# Mutating a nanobody against a bacterial HEPN domain protein

A methionine projects from a helix of the target, a bacterial HEPN domain-containing protein. Neighboring leucines extend it into a hydrophobic patch, bordered by a glutamate-rich loop.

Target sequence: MKSSDYDDAVSRAYYAVFHAAQALLLTEGERAETHKGIVMLFGLLFVKTGKFSKNIGKYLANLKDDRESGDYEVFSYIDKETAEAAISEAKQFLKEAKLYLEGLGVTF

Starting nanobody (VHH): QVQLQESGGGLVQAGGSLRLSCAASGNTFGRYAMGWYRQAPGKEREFVAAIFGRVRTVYADSVKGRFTISRDNAKNTVYLQMNSLKPEDTAVYYCASIADGYWGQGTQVTVSS

Predicted complex (target, then binder):
């Protein structure tokens, strides 16, 4: 697989996760203005409160860091192991976000 | 773009009190989560307190019952009232616009034993 294919996959995973995270913040009446804000608010409202595990919070932070690495142009290549870990963590985050939102009666 | 200016830091004896202020400018202050973080020498910055909307607050366990966060939306200002201060509260205190991920420059608080 070409390096640009890994970049595309990580970018799609990133967008999906951060859209889901913003939806979660809205259930608490909050909205972030930046992705750094999303990570900070999620930690305070969902991890510190025990609604989500520390691991799920770490996946969100890791995914933000991975995107920033790809955004700096010097690292336009993302290796297979890094891309696969990012996608796996994104899938786990999205699964837990979906279950949480369904538990509140939020339809997709 | 939001700008944050902390004030009110200083030297205080253990058991004393201090009130920090954070003036915000440049955006819609009253809807954003605001907070305080602190960093002691050689340690990572840690969460202290946050205020969401008008009245919803969250505190680090180490400061519950001693510190109170509040805001005055008419003045675009967030406050941290710190009572019963301990030497371990010594740190640079940073105001944060949490929704934006922005930090102020920090104000030093030193608690002597």
């Amino acid at each position: 697989m070409k390096s640009s294919d890994y970049d595309d996959a990580v970018s799609r995973a990133y967008y999906a996760v951060f859209h889901a995270a913003q939806a979660l913040l809205l259930t608490e009446g909050e909205r972030a203005e930046t992705h750094k804000g999303i990570v900070m608010l999620f930690g305070l409202l969902f991890v510190k409160t025990g609604k989500f595990s520390k691991n799920i919070g770490k996946y969100l932070a890791n995914l933000k860091d991975d995107r920033e690495s790809g955004d700096y142009e010097v690292f336009s290549y993302i290796d297979k192991e890094t891309a696969e870990a990012a996608i796996s963590e994104a899938k786990q985050f999205l699964k837990e976000a979906k279950l949480y939102l369904e538990g509140l009666g939020v339809t997709f | 773009q939001v700008q944050l200016q902390e004030s009110g830091g200083g030297l205080v004896q253990a058991g004393g009190s201090l009130r920090l202020s954070c003036a915000a400018s440049g955006n819609t202050f009253g809807r954003y989560a605001m907070g305080w973080y602190r960093q002691a020498p050689g340690k990572e910055r840690e969460f202290v307190a946050a205020i969401f909307g008008r009245v919803r607050t969250v505190y680090a366990d180490s400061v519950k019952g001693r510190f109170t966060i509040s805001r005055d939306n008419a003045k675009n200002t967030v406050y941290l009232q710190m009572n019963s201060l301990k030497p371990e509260d010594t740190a640079v205190y940073y105001c944060a616009s949490i929704a934006d991920g922005y930090w102020g420059q920090g104000t030093q608080v030193t608690v002597s034993s």

All structures and effects on binding here are computed from a predicted interface, not measured. Numbering runs sequentially along each chain rather than by an antibody scheme.

At the start, the binder's Tyr37, Ile98 and Trp103 surround that methionine, target Met40, while binder Phe52 rests on target Glu30, Leu41, Leu44 and Leu45. Each variant is made from the parent, meaning the best design so far.

## F52N/D100Q

Q: Hypothetically, would F52N/D100Q make the nanobody worse or better at binding?

A: Worse, by prediction. In the parent, CDR2's Phe52 covers the target leucines, and CDR3's Asp100 lies against target Glu33 while hydrogen bonding through its backbone to Thr34. The variant has no reliable pose. Losing hydrophobic cover is a plausible cause, but the mutations cannot be judged separately.

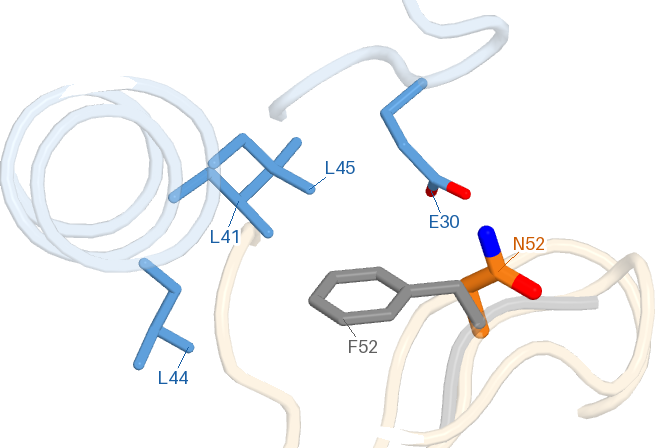
F52N is laid onto the parent's pose near target Glu30, Leu41, Leu44 and Leu45, with the old side chain gray, the new one orange and target residues blue. Here and below, any dashes link polar atoms that lie close in one sampled model; the description keeps to bonds found in a majority of the models.

## D100T

Q: How does D100T stack up against the parent on predicted binding?

A: Roughly level, so the parent stays. Binder Thr100 keeps the contact with target Glu33 and the backbone hydrogen bond to Thr34. Removing a negative charge beside the glutamate might seem helpful, but is apparently not enough.

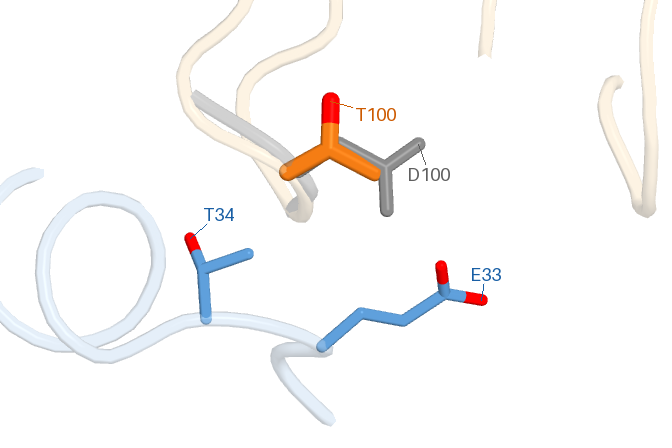
D100T is shown beside target Glu33 and Thr34.

## F52I/G101P

Q: With F52I/G101P, is modelled binding tightened or loosened?

A: Loosened, by the look of it. Isoleucine keeps binder position 52 hydrophobic but lacks the broad ring. Proline restricts the CDR3 backbone where Gly101 skims target Thr34, Lys36, Gly37 and Met40. Either could spoil the fit, and the variant's placement is too uncertain to say which.

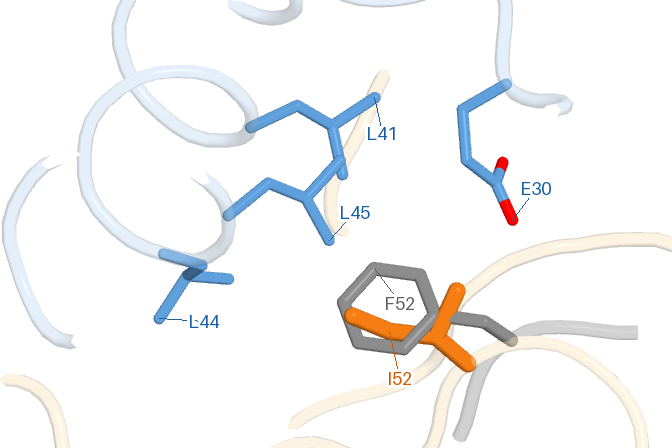
F52I is shown with target Glu30, Leu41, Leu44 and Leu45.

## D100F/G101R

Q: What change in predicted affinity results from D100F/G101R?

A: Predicted affinity falls. Bulky side chains replace the binder's aspartate beside target Glu33 and its glycine near target Lys36. No dependable pose emerges, so crowding, or repulsion between arginine and that lysine, remains conjecture.

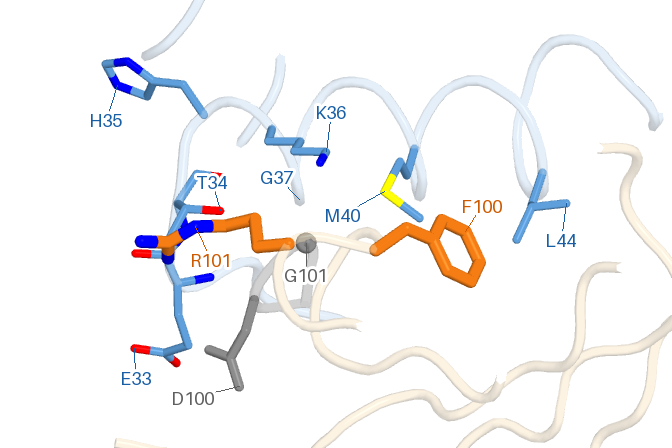
D100F/G101R is overlaid on the parent's pose near target Glu33, Thr34, Lys36 and Met40.

## A99L/D100R

Q: Would A99L/D100R be expected to make binding worse or better?

A: Worse, in the prediction. The parent's Ala99 forms a backbone-to-backbone hydrogen bond with target Glu33, an approach that may leave little room for leucine. Binder Arg100 could in principle pair with that glutamate, but there is no trustworthy pose to support this.

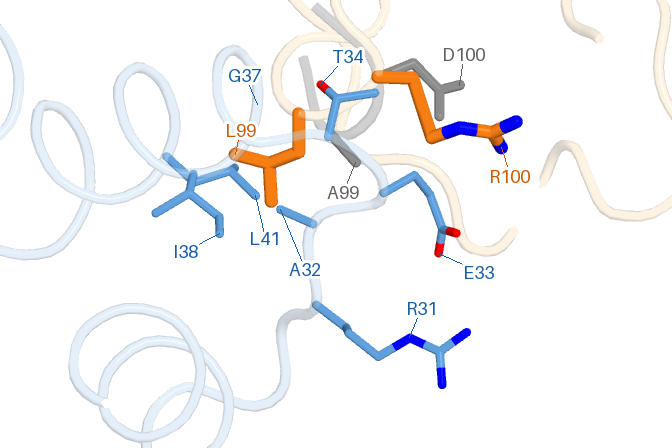
A99L/D100R is overlaid on the parent's pose near target Arg31, Ala32, Glu33 and Thr34.

## D100N/G101Q

Q: How does D100N/G101Q compare with the parent on computed binding?

A: Ahead of it, and it becomes the parent. Binder Asn100 only grazes target Glu33 and Thr34, while Gln101 settles against target Lys36. Elsewhere, binder Asp61 gains a salt bridge to target Lys48, and binder Ile98 loses contact with target Leu44.

Asparagine keeps aspartate's shape without its charge, which may suit an acidic neighbor. Neutral threonine brought no gain, however, and this pair isolates neither mutation.

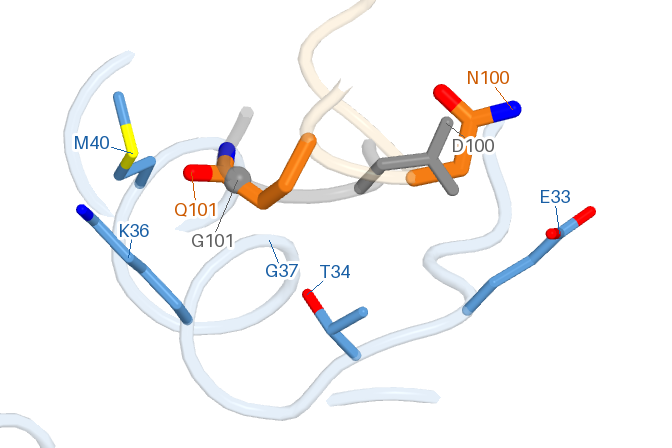
D100N/G101Q is shown with target Glu33, Thr34, Lys36, Gly37 and Met40.

## V58L/A99T

Q: Does V58L/A99T tighten or loosen predicted binding?

A: It appears to tighten it, and both mutations carry forward. In CDR2, Val58 touches target Lys48, whereas the longer Leu58 reaches target Leu44 and Thr49. Binder Thr99 keeps alanine's backbone bond to target Glu33 and its contact with Ala32, and adds packing against Glu33. Either modest enlargement may fill spare room.

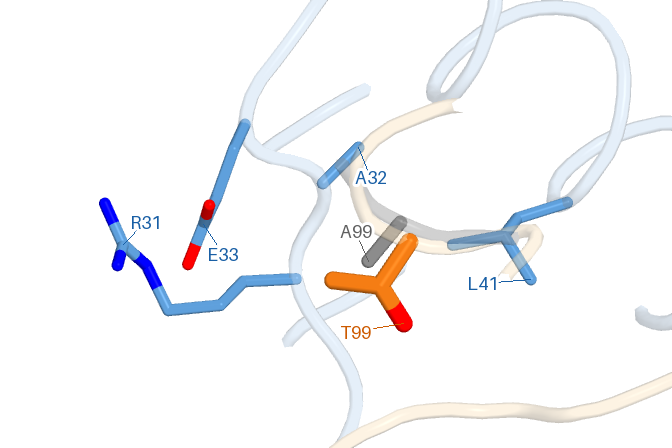
A99T is shown with target Arg31, Ala32, Glu33 and Leu41.

## F52R/T99Y

Q: What happens to predicted affinity with F52R/T99Y?

A: It falls sharply, and the parent stands. Arginine brings a charge to where binder Phe52 meets target Leu44 and Leu45, albeit with Glu30 nearby. Tyrosine puts a large ring where binder Thr99 hugs the target loop. Both are plausible misfits, but the variant cannot be placed with confidence.

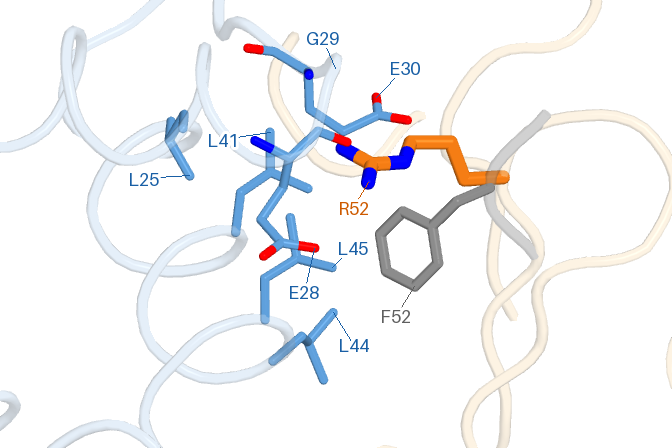
F52R is overlaid on the parent's pose near target Glu28, Glu30, Leu41, Leu44 and Leu45.

## Q101G

Q: Hypothetically, would Q101G leave the binder worse or better at binding?

A: Better, as modelled, so glycine returns to the parent. Gln101's packing against target Lys36 and Gly37 gives way to glancing contact, and binder Asp61 loses its salt bridge. In exchange, binder Ile98 regains target Met40 and Leu44, and the backbone of binder Asn100 bonds to target Thr34.

Glycine probably lets CDR3 seat more closely, helping its neighbors while touching little itself. This also suggests that D100N drove the earlier paired gain.

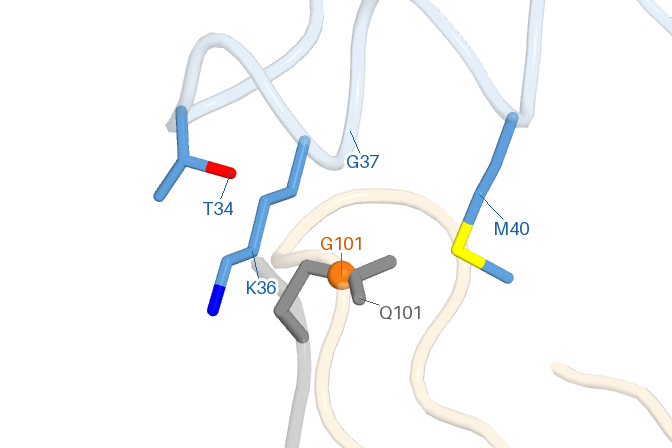
Q101G is shown with target Thr34, Lys36, Gly37 and Met40.

## A96P/G101W

Q: Where does A96P/G101W stand against the parent on predicted binding?

A: Far behind it. The binder's Ala96 and Gly101 both brush target Met40. Proline could distort the base of CDR3, and tryptophan could wedge the loop away from the helix. Without a credible pose, neither can be singled out.

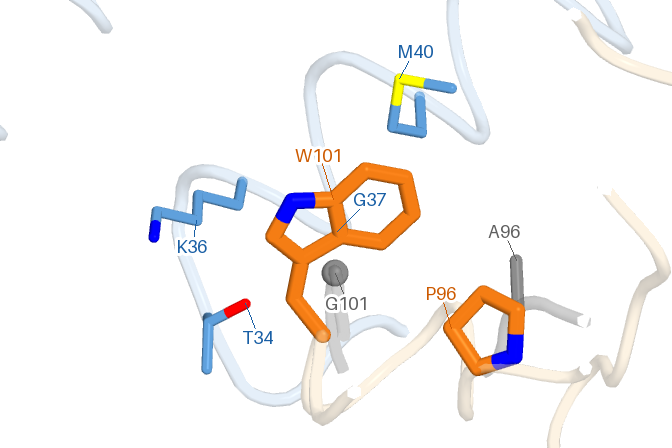
A96P/G101W is shown with target Thr34, Lys36, Gly37 and Met40.

## F52L

Q: With F52L, is computed binding tightened or loosened?

A: Loosened, it seems. In this parent, Phe52 spans target Glu30, Leu41 and Leu45, whereas leucine reaches only Leu45. Binder Leu58 also loses contact with target Lys48. This single mutation suggests that hydrophobicity is insufficient at position 52 and that the ring's breadth matters.

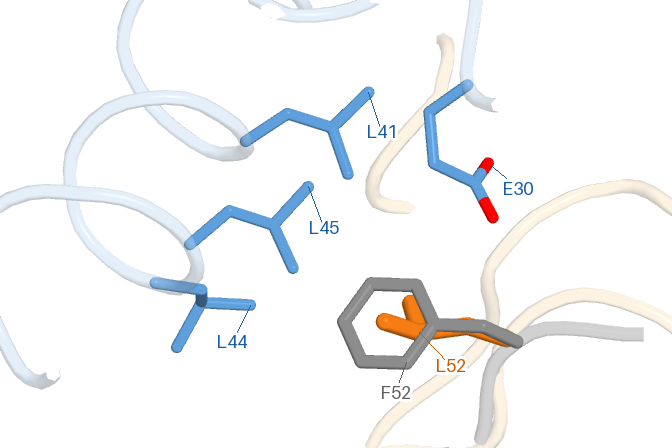
F52L is shown with target Glu30, Leu41, Leu44 and Leu45.

## G53R/R54D

Q: How does predicted affinity respond to G53R/R54D?

A: Predicted affinity rises, and both mutations are kept. Neither CDR2 position has a consistent target contact in the parent. Now binder Arg53 lies against target Glu30 and hydrogen bonds to it through the binder backbone, while Asp54 stays unengaged. Binder Asn100 also gains a hydrogen bond to target Glu33.

Shifting the arginine may place positive charge more usefully beside the acidic loop, though an indirect contribution from Asp54 cannot be excluded.

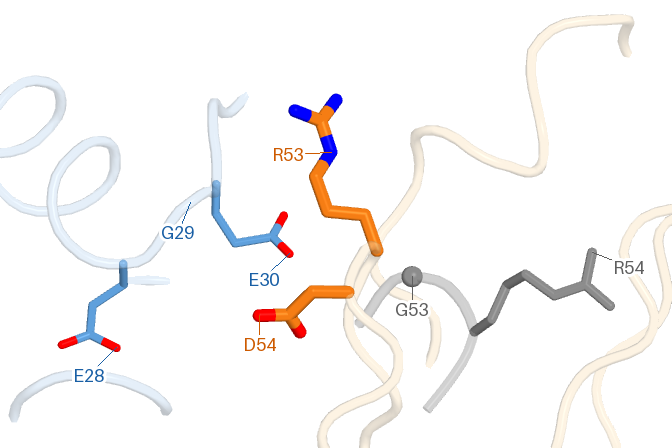
G53R/R54D is shown with target Glu28, Gly29 and Glu30.

## L58H/A96Y

Q: Would L58H/A96Y make modelled binding worse or better?

A: Much worse. The parent's Leu58 nestles against target Leu44 and Lys48, a surface that may suit the more polar histidine poorly. Tyrosine adds considerable bulk at binder position 96, next to target Met40. The variant's pose is unresolved, so these explanations are tentative.

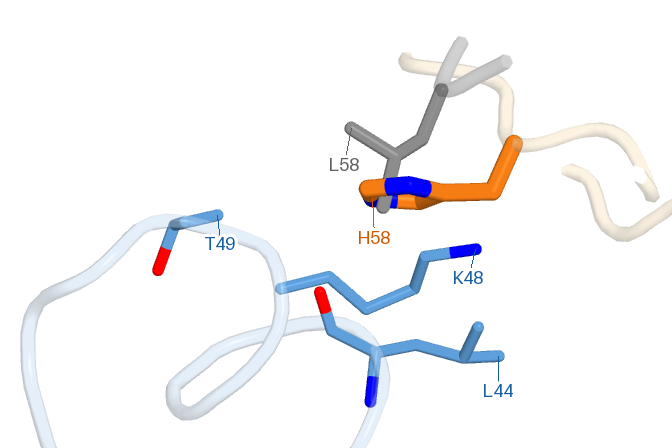
L58H is shown with target Leu44, Lys48 and Thr49.

## T99M

Q: How does T99M stack up against the parent on predicted binding?

A: Far behind it. Like threonine, binder Met99 contacts target Ala32 and Glu33 and keeps the backbone bond to Glu33, so the contacts do not explain the drop. A preference for short side chains would fit this result and the paired variants carrying leucine or tyrosine here.

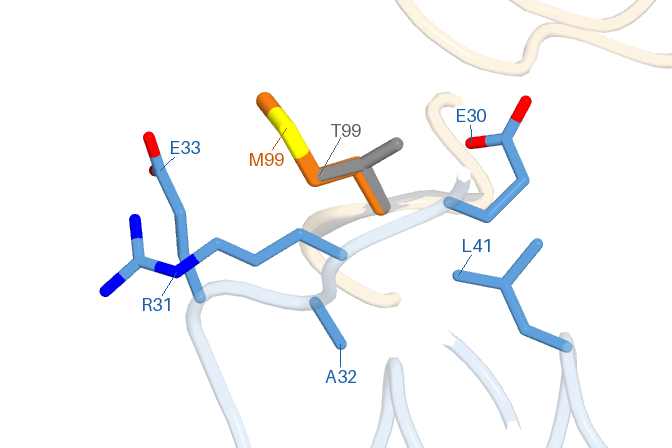
T99M is shown with target Glu30, Arg31, Ala32, Glu33 and Leu41.

## Y59K

Q: Is predicted binding tightened or loosened by Y59K?

A: Seemingly neither, and the parent keeps tyrosine. In CDR2, Tyr59 hydrogen bonds through its backbone to target Lys48, while Lys59 makes only faint contact there. That bond appears to contribute little.

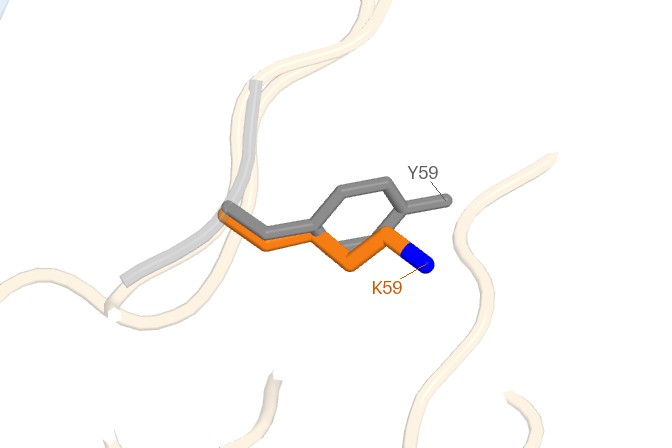
Y59K is shown with no target residue close enough to draw.

## A50M/F52N

Q: What change in predicted affinity follows from A50M/F52N?

A: It falls steeply, and the variant is set aside. In CDR2, Ala50 grazes target Leu44, and the longer Met50 still only skims the leucines. Binder Asn52 hydrogen bonds to target Glu30 but gives up the ring's packing. Binder Arg53 loses its hold on Glu30, and binder Arg56 loses its hydrogen bond to the backbone of target Glu28. The new polar contact apparently cannot offset this wider loosening of CDR2.

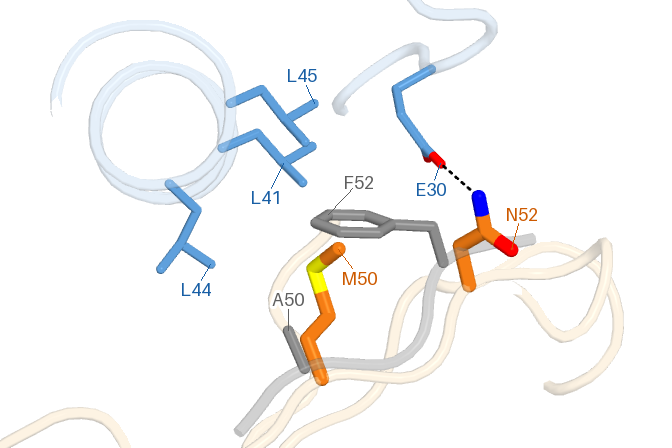
A50M/F52N is shown with target Glu30, Leu41, Leu44 and Leu45.

## G53R/R54D/V58L/A99T/D100N

The best design overall is the parent produced by G53R/R54D, which also carries V58L, A99T and D100N. It is predicted to bind far better than the starting nanobody, with moderate confidence in the modelled interface.

Final sequence: QVQLQESGGGLVQAGGSLRLSCAASGNTFGRYAMGWYRQAPGKEREFVAAIFRDVRTLYADSVKGRFTISRDNAKNTVYLQMNSLKPEDTAVYYCASITNGYWGQGTQVTVSS

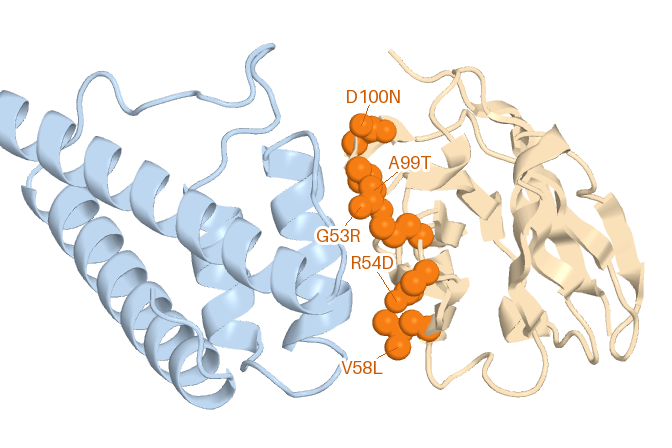
The final complex shows the target in pale blue and the binder in pale orange, with side chains that differ from the start as orange spheres.

## What this target wants from a binder

The predictions favor broad hydrophobic cover over target Met40, Leu41, Leu44 and Leu45. Binder Phe52 has the clearest support, since every variant replacing it fares worse, including leucine alone. The binder's Tyr37, Phe47, Ile98 and Trp103 share this job, although no mutation tests them, and leucine fits at position 58.

Along the target's acidic edge, the favored design offers polar partners: binder Arg56 for target Glu28, Arg53 for Glu30, and Asn100 for Glu33. In CDR3, the predictions favor compact residues, with Thr99 and Asn100 making backbone hydrogen bonds to the target loop and Gly101 apparently leaving room for Ile98 to pack.

They argue against removing the ring at binder position 52 or placing a long side chain at 99 or 101. Proline or tyrosine at 96, histidine at 58, large residues at 100 and proline at 101 also look unpromising, though that evidence comes only from paired mutations.